Engineer: The target is a bacterial YdhG-like domain-containing protein, possibly just one domain of it: MTRYIMTEAEKENLINLLDSLVMAAVPKASKVAKYGGTLYTLKPDEKEGQFCGVFPYKAHVQLSFAHGASLDDPDGLLEGGGKFRRHLTYKSTDDVDANVVKRFCKAAIKL

The starting binder is a nanobody, numbered sequentially along its chain: QVQLVESGGGLVQPGRSLRLSCAASGYISNLNTMAWYRQAPGKQRELVASIFGKNLTVYADSVKGRFTISRDNGKNTVYLQMNSLKPEDTAVYYCNVNANSYWGQGTQVTVSS

In silico complex, binder last:
């Protein structure tokens, strides 16, 4: 057993929680299965419509924001050093702050 | 194999209440997510409420404060208490387990004068 392996049940529960929060924040979002996870978009036929994605990894789940570098983040919660993308990293449902997730999702669709 | 059966739908006047039930047959672990979705004619299916474990809940903004999702700990049953119903709540309501893995066949809720 490696140091950061999540059980499949824990990972599934975390994915479902994040999915529910994204859909609660942006009820009109469409889901596209891609890159081993779920992309959320307001324009499924266009790449520019993608605003976030939930991507499972071996030891964590990421909530990624396509233009996260442009989001207001006064508490410095977003991670990543790329030009556009930022993400939040979760290792359990206990790590998830529902208000933070909803706030970033709602902000992302206004860009 | 899991089967989900929704019940409790019907025709009610605006401002009234309904309680939906979803009973799962087969085995579902206590860690599974249970949720209610709805779909009105010509619209996409949308999340109404989800429950994770015993007490962690998520609601769509359109129903928050009016609808309550709950779960029977000793049974594979999830409920949706729908208060202060509006015509906009008219839809087929679907039960869902494990985020797209298992769906019920739906129960119609119609809110009309």
């Amino acid at each position: 057993m490696t140091r950061y392996i999540m059980t499949e049940a824990e990972k599934e529960n975390l994915i479902n929680l994040l999915d529910s929060l994204v859909m609660a924040a942006v009820p009109k979002a469409s889901k596209v299965a891609k890159y081993g996870g779920t992309l959320y978009t307001l324009k499924p036929d266009e790449k520019e419509g993608q605003f976030c994605g939930v991507f499972p990894y071996k030891a964590h789940v990421q909530l990624s924001f396509a233009h996260g570098a442009s989001l207001d983040d006064p508490d410095g919660l977003l991670e990543g050093g790329g030009k556009f993308r930022r993400h939040l990293t979760y290792k359990s449902t206990d790590d998830v702050d529902a208000n933070v997730v909803k706030r970033f999702c709602k902000a992302a669709i206004k860009l | 194999q899991v089967q989900l059966v929704e019940s409790g739908g019907g025709l009610v006047q605006p401002g009234r209440s309904l309680r939906l039930s979803c009973a799962a047959s087969g085995y579902i672990s206590n860690l599974n997510t249970m949720a209610w979705y709805r779909q009105a004619p010509g619209k996409q299916r949308e999340l109404v409420a989800s429950i994770f474990g015993k007490n962690l809940t998520v609601y769509a903004d359109s129903v928050k404060g009016r609808f309550t999702i709950s779960r029977d700990n000793g049974k594979n049953t999830v409920y949706l208490q729908m208060n202060s119903l509006k015509p906009e709540d008219t839809a087929v309501y679907y039960c869902n387990v494990n985020a797209n893995s298992y769906w019920g066949q739906g129960t119609q809720v119609t809110v009309s004068s």

Where does it sit?

Analyst: Mainly on a helical stretch of the target from Glu12 to Ala24, with Lys102 and Lys106 nearby. All structures and outcomes here come from computation rather than measurement. The binder's Thr33, Phe52 and Ala99 meet target Asn16, its Ser50 hydrogen-bonds to target Ser20, and its Leu56 and Val58 cover target Leu17 and Leu21. In the binder's framework, Leu47 touches target Ser20 and Met23, and Asp61 forms a salt bridge with target Lys106. Each variant is compared with the template, the best design so far.

Engineer: What do F52Y in CDR2 and A99G in CDR3 do?

Analyst: They are predicted to weaken binding greatly. The binder's Phe52 lies against target Asn16, Leu17 and Ser20, and its Ala99 against Asn16, but the variant has no reliable placement. An added hydroxyl or a looser backbone could be responsible.

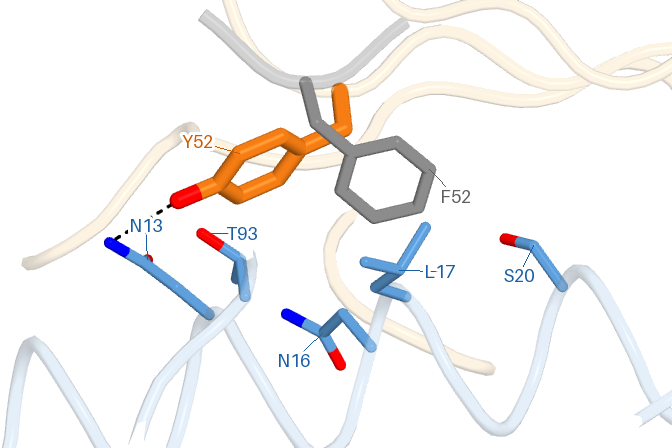
F52Y near target Asn16, Leu17 and Ser20, with the old side chain gray, the new one orange and target residues blue. In every panel, a dashed line is a polar contact in that particular model; the text counts only contacts that most of the models share.

Engineer: And L31T, in CDR1?

Analyst: That variant is superior by the score and becomes the template. Neither leucine nor the smaller, more polar threonine keeps a steady contact with the target, so the contacts don't explain the gain.

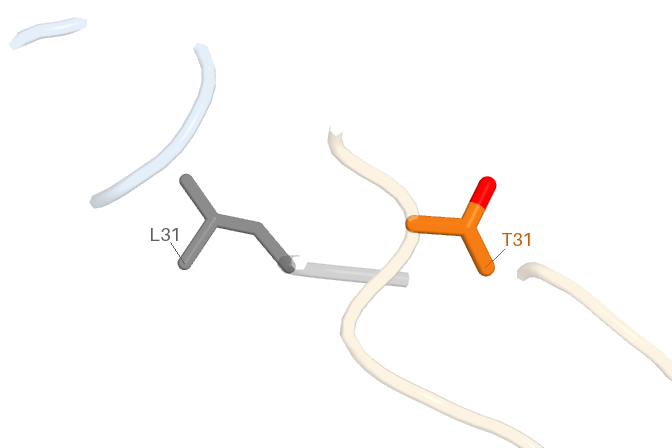
L31T, with the old binder laid onto the new pose and no target residue close enough to draw.

Engineer: How about T33S in CDR1 with N98L in CDR3?

Analyst: The pair is predicted to stabilize the complex, and both carry forward. The binder's Thr33 rests against target Asn16, whereas Ser33 hydrogen-bonds to it. Leu98, like the asparagine it replaces, only grazes target Glu12 and Asn16. The binder's Thr31 also gains a backbone hydrogen bond to target Asn13. Better polar pairing may help, though neither mutation is tested alone.

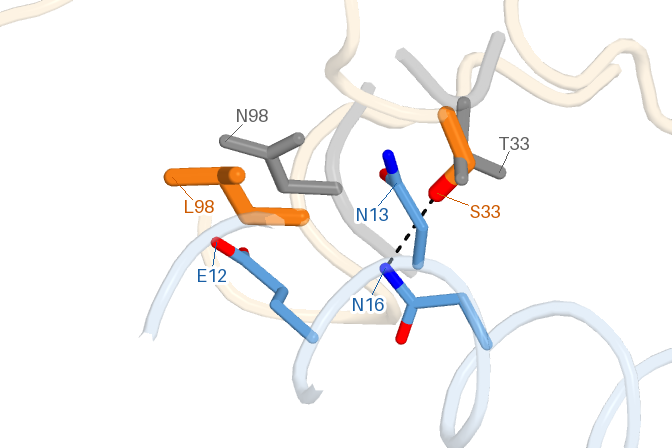
T33S and N98L beside target Glu12, Asn13 and Asn16.

Engineer: What about N32Q in CDR1 and S50T in CDR2?

Analyst: The result is inferior by the score. The binder's Asn32 brushes target Glu12 and Asn13, while the longer glutamine brushes only Asn13. Thr50 keeps serine's hydrogen bond to target Ser20. Such small contact changes leave the cause unclear.

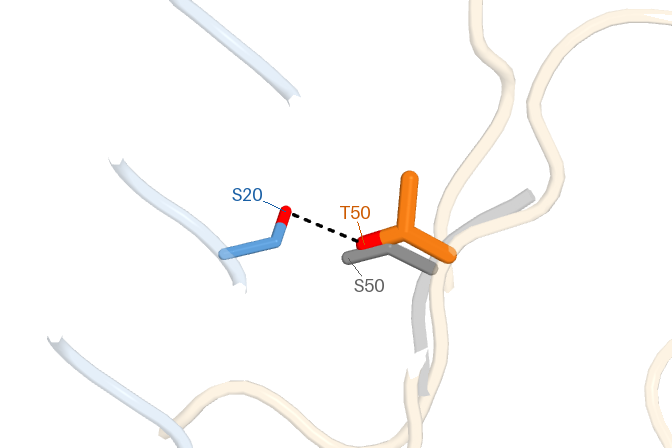
S50T beside target Ser20.

Engineer: Suppose F52Y is paired with V58I, both in CDR2.

Analyst: Predicted binding weakens sharply. The binder's Val58 normally sits against target Ser20 and Leu21, beside the patch covered by Phe52, and the two larger side chains yield no dependable pose. Tyrosine appears in both this variant and the earlier poor one, which casts suspicion on it without isolating it.

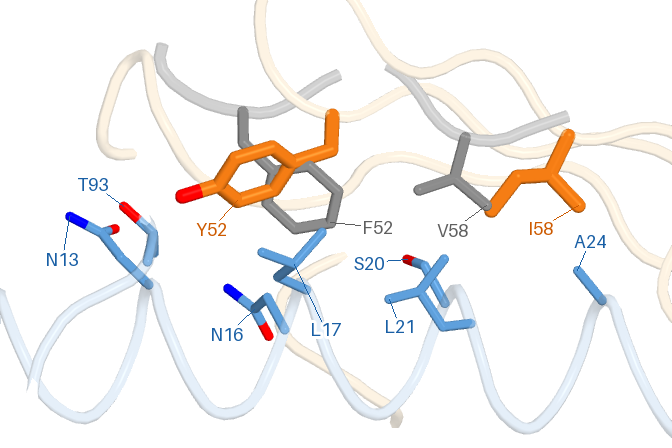
F52Y and V58I near target Asn16, Leu17, Ser20 and Leu21.

Engineer: What does T31R do in CDR1?

Analyst: It is about level by the score, so the template keeps threonine. The backbone hydrogen bond to target Asn13 disappears, and arginine finds no lasting partner. That bond seems to count for little.

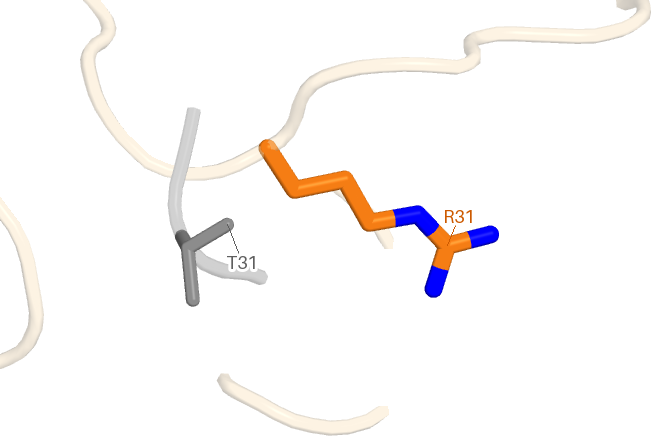
T31R, with the old binder laid onto the new pose and no target residue within drawing range.

Engineer: How do L56W in CDR2 and L98R in CDR3 fare?

Analyst: They are predicted to destabilize the complex severely. Trp56 keeps leucine's contact with target Leu17 and also reaches target Thr93 and Val96. Arg98 presses against target Glu12 and forms a salt bridge, where leucine only skims it. The added contacts don't explain the loss. A bulky ring may fit awkwardly, or an exposed salt bridge may not repay the cost of displacing water.

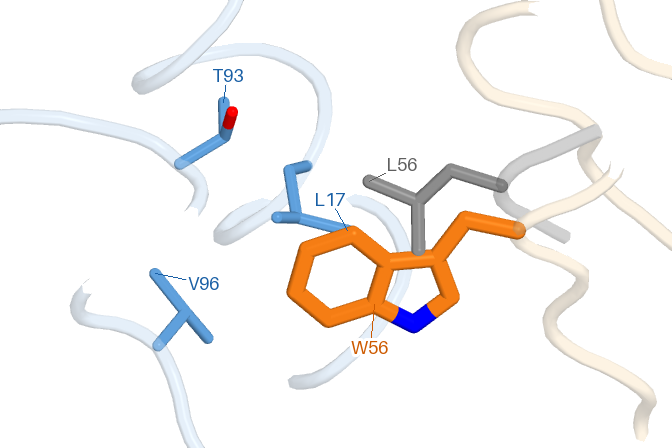
L56W beside target Leu17, Thr93 and Val96.

Engineer: And T31N in CDR1 with V58M in CDR2?

Analyst: That variant is far inferior by the score. It has no trustworthy pose in which to follow the binder's backbone bond to target Asn13 or its packing against target Ser20 and Leu21. Since position 31 tolerates leucine, threonine and arginine, the longer side chain at 58 is the likelier cause.

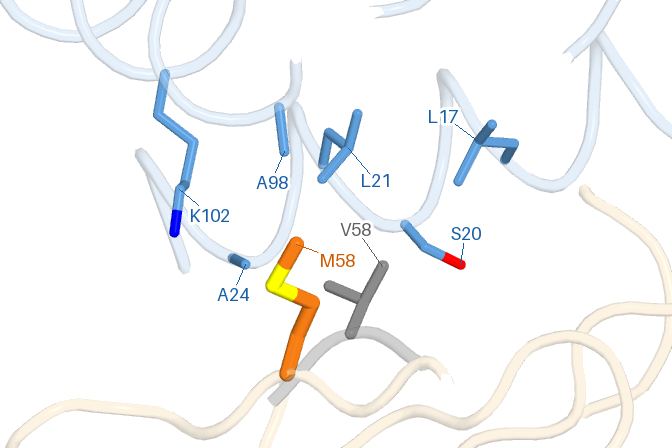
V58M near target Leu17, Ser20, Leu21 and Ala24.

Engineer: What comes of L56Y in CDR2 with L98N in CDR3?

Analyst: A large predicted weakening of binding. The binder's Leu56 covers target Leu17 and its Leu98 lightly touches target Glu12 and Asn16, but the variant cannot be placed with confidence. Earlier templates dock with Asn98, so I suspect the aromatic ring at 56.

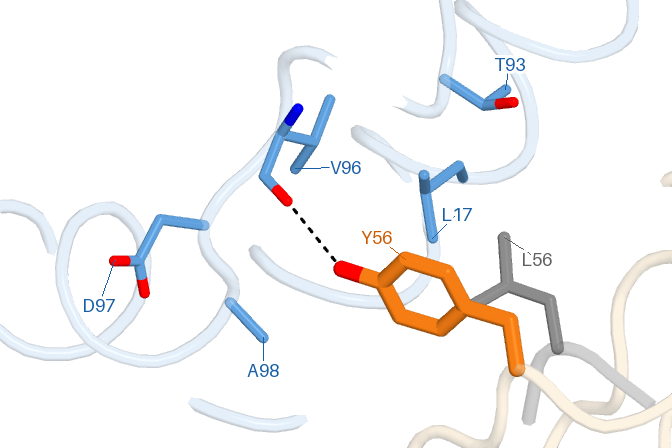
L56Y near target Leu17, Thr93 and Val96.

Engineer: What about T31I in CDR1 and A99S in CDR3?

Analyst: Together they are predicted to strengthen binding, and this is the new template. Ile31 gives up the backbone bond to target Asn13 and has no stable contact. Position 99 moves from target Asn16 to Glu12, while the binder's Leu98 settles against Asn16. CDR3 may sit better along the helix, but the credit cannot be divided.

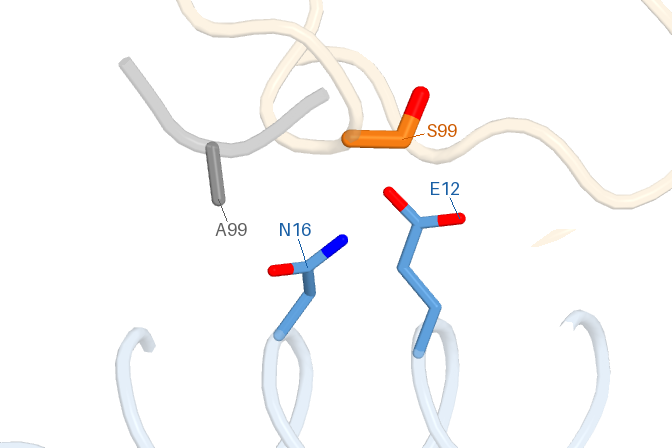
A99S near target Glu12 and Asn16, with the old binder laid onto the new pose.

Engineer: And L98V alone, in CDR3?

Analyst: It is predicted to destabilize the complex. Valine still touches target Asn16, but the binder's Ser99 loses its contact with target Glu12. Leucine's length and shape may help position the neighbouring residue.

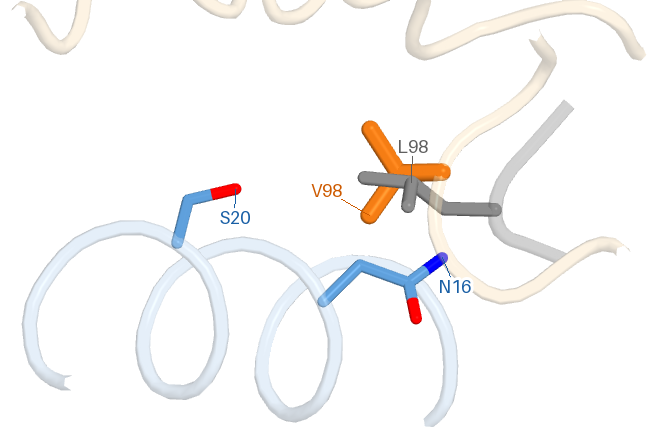
L98V near target Asn16 and Ser20.

Engineer: What happens with S33I in CDR1 and S99T in CDR3?

Analyst: By the score, the variant is greatly inferior. In this template the binder's Ser33 only brushes target Asn13 and Asn16, and isoleucine packs against both. Thr99 keeps just a trace of serine's contact with target Glu12. A hydrophobic group against two amides may be a poor trade, though either mutation could be responsible.

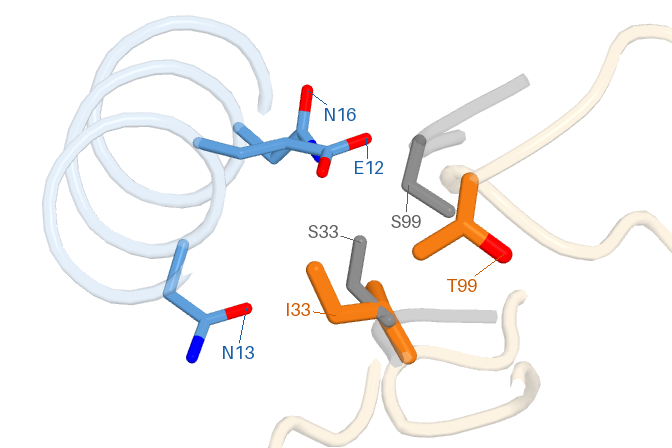
S33I and S99T beside target Glu12, Asn13 and Asn16.

Engineer: How does V58P do in CDR2?

Analyst: It is predicted to weaken binding drastically. Valine's packing against target Ser20 and Leu21 gives way to an unreliable pose. Proline restricts the backbone and removes its amide hydrogen, which may distort this part of the binder.

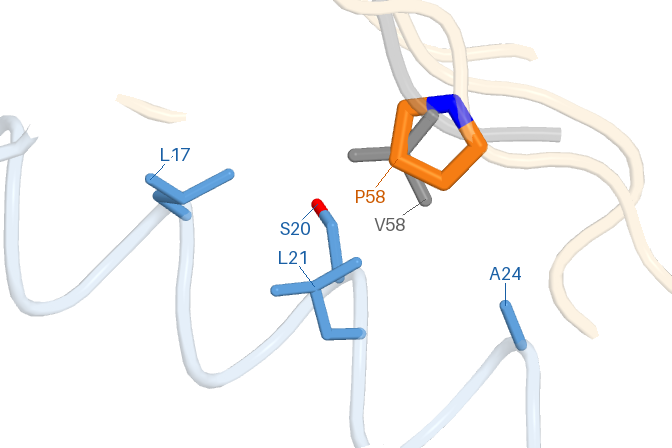
V58P near target Leu17, Ser20, Leu21 and Ala24.

Engineer: And S33R in CDR1 with Y59F in CDR2?

Analyst: The complex is predicted to be strongly destabilized, with no credible pose. The binder's Ser33 lies next to target Asn13 and Asn16, and its Tyr59 hydrogen-bonds through the backbone to target Lys102. Phenylalanine could in principle keep that bond, so crowding by arginine is the more plausible cause.

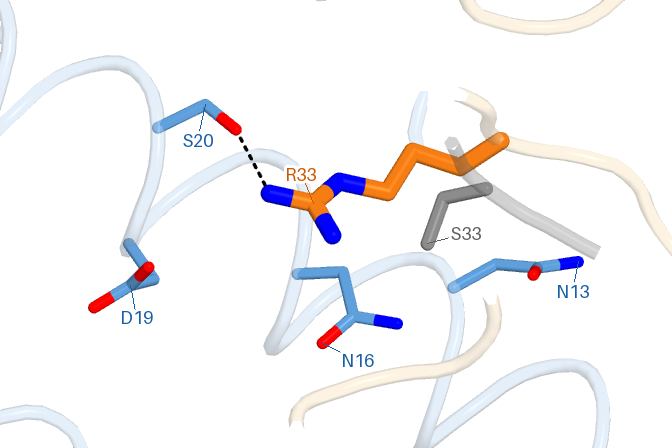
S33R near target Asn13, Asn16, Asp19 and Ser20.

Engineer: What do L98N and N100T do in CDR3?

Analyst: They give a variant inferior by the score. Asn98 only grazes target Glu12 and Asn16, where leucine packs against Asn16, and Thr100 loses asparagine's faint touch on Glu12. The binder's Ser99 also leaves target Glu12, and its Leu47 leaves target Met23, suggesting a loosening beyond the loop.

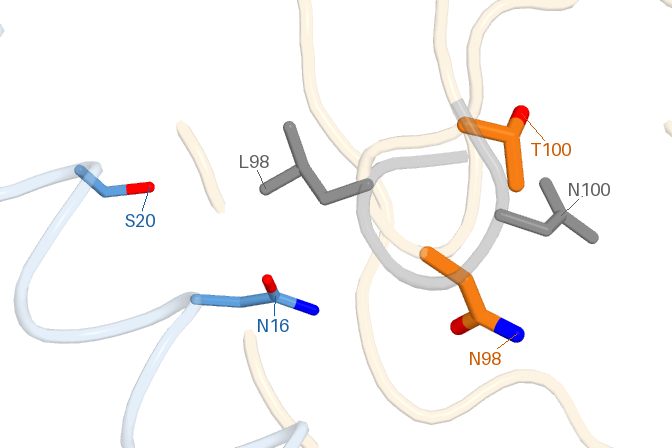
L98N and N100T, with target Asn16 and Ser20.

Engineer: How about S50G and Y59D, both in CDR2?

Analyst: Predicted binding is much weaker. Glycine has no hydroxyl, so the hydrogen bond to target Ser20 goes, and the binder's Val58 loses contact with that serine too. Asp59 retains the backbone bond to target Lys102. Uncovering Ser20 is a reasonable explanation, although losing the tyrosine ring may also matter.

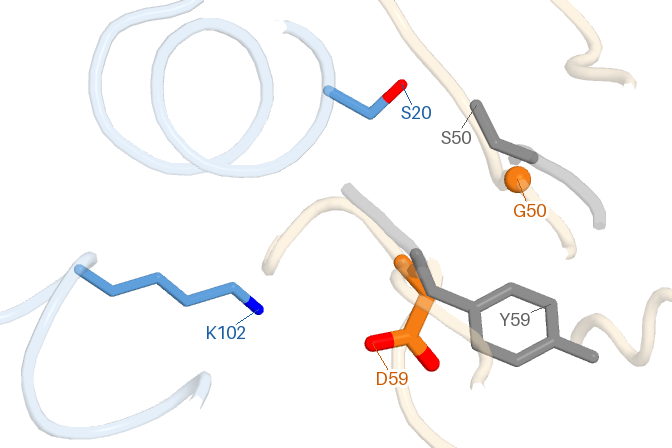
S50G and Y59D, with target Ser20 and Lys102.

Engineer: And L98N with S99A, in CDR3?

Analyst: That combination is predicted to destabilize the complex. Asn98 again makes only glancing contacts, and position 99 shifts from target Glu12 back to Asn16. The binder's Asn32 gains packing against target Asn13, evidently too little to compensate. Because Ile31 remains, this suggests that the template's Leu98 and Ser99 are useful as a pair.

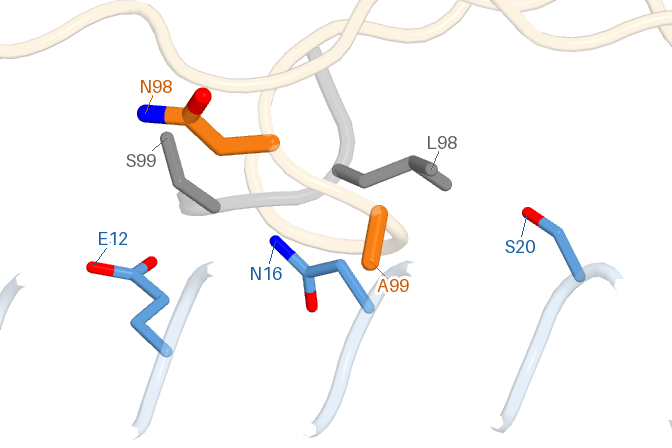
L98N and S99A near target Glu12, Asn16 and Ser20.

Engineer: What does F52H do in CDR2?

Analyst: It is predicted to strengthen binding and becomes the template. Histidine keeps phenylalanine's packing against target Asn16 and Leu17 and turns the contact with target Ser20 into a hydrogen bond. The binder's Asn32 now packs against and hydrogen-bonds to target Asn13, and its Ser33 rests against Asn16. A compact ring with polar nitrogens appears to suit this partly polar patch, whereas tyrosine puts its polar group farther out.

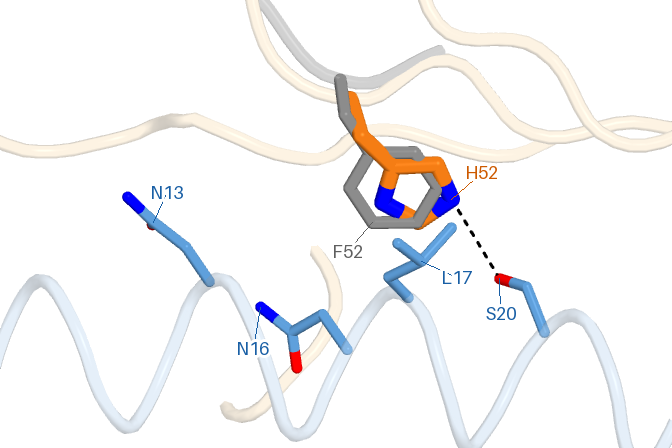
F52H beside target Asn13, Asn16, Leu17 and Ser20.

Engineer: Which design is best overall?

Analyst: That one, carrying L31I, T33S, F52H, N98L and A99S relative to the start. It is far superior to the starting nanobody by the score, and its interface is predicted with confidence.

Its sequence is: QVQLVESGGGLVQPGRSLRLSCAASGYISNINSMAWYRQAPGKQRELVASIHGKNLTVYADSVKGRFTISRDNGKNTVYLQMNSLKPEDTAVYYCNVLSNSYWGQGTQVTVSS

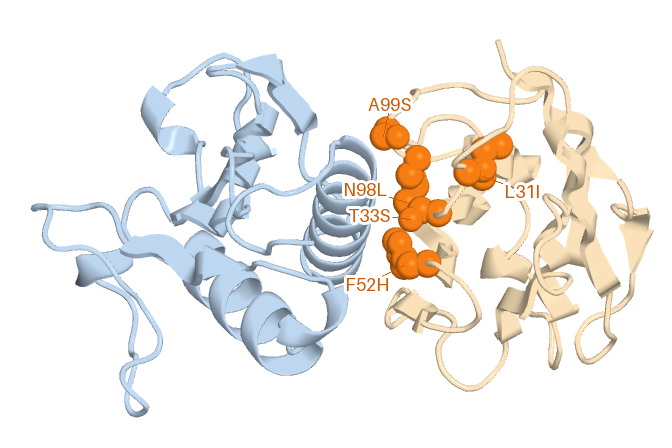
The final complex, with the target pale blue, the binder pale orange and the side chains that differ from the start as orange spheres.

Engineer: So what does this target want from a binder?

Analyst: The predictions favor modest side chains matched to a partly polar helix. Target Ser20 takes hydrogen bonds from the binder's Ser50 and His52, and target Asn13 takes one from Asn32. Target Asn16 is surrounded by the binder's Ser33, His52 and Leu98, with a backbone hydrogen bond from Ser99. Aliphatic residues cover the hydrophobic part: binder Leu56 on target Leu17, Val58 on Leu21, and Leu47 on Met23 and Ala24. The binder's Asp61 pairs with target Lys106, though it is never varied, and binder position 31 tolerates quite different side chains.

In the binder, the predictions disfavor proline at 58 and valine at 98. With less certainty, since these mutations come in pairs, they also argue against bulk at 33, tyrosine at 52, aromatics at 56, larger residues at 58, glycine at 50, and asparagine or arginine at 98. Additional contacts help in these models only some of the time, and fit appears to matter more than size.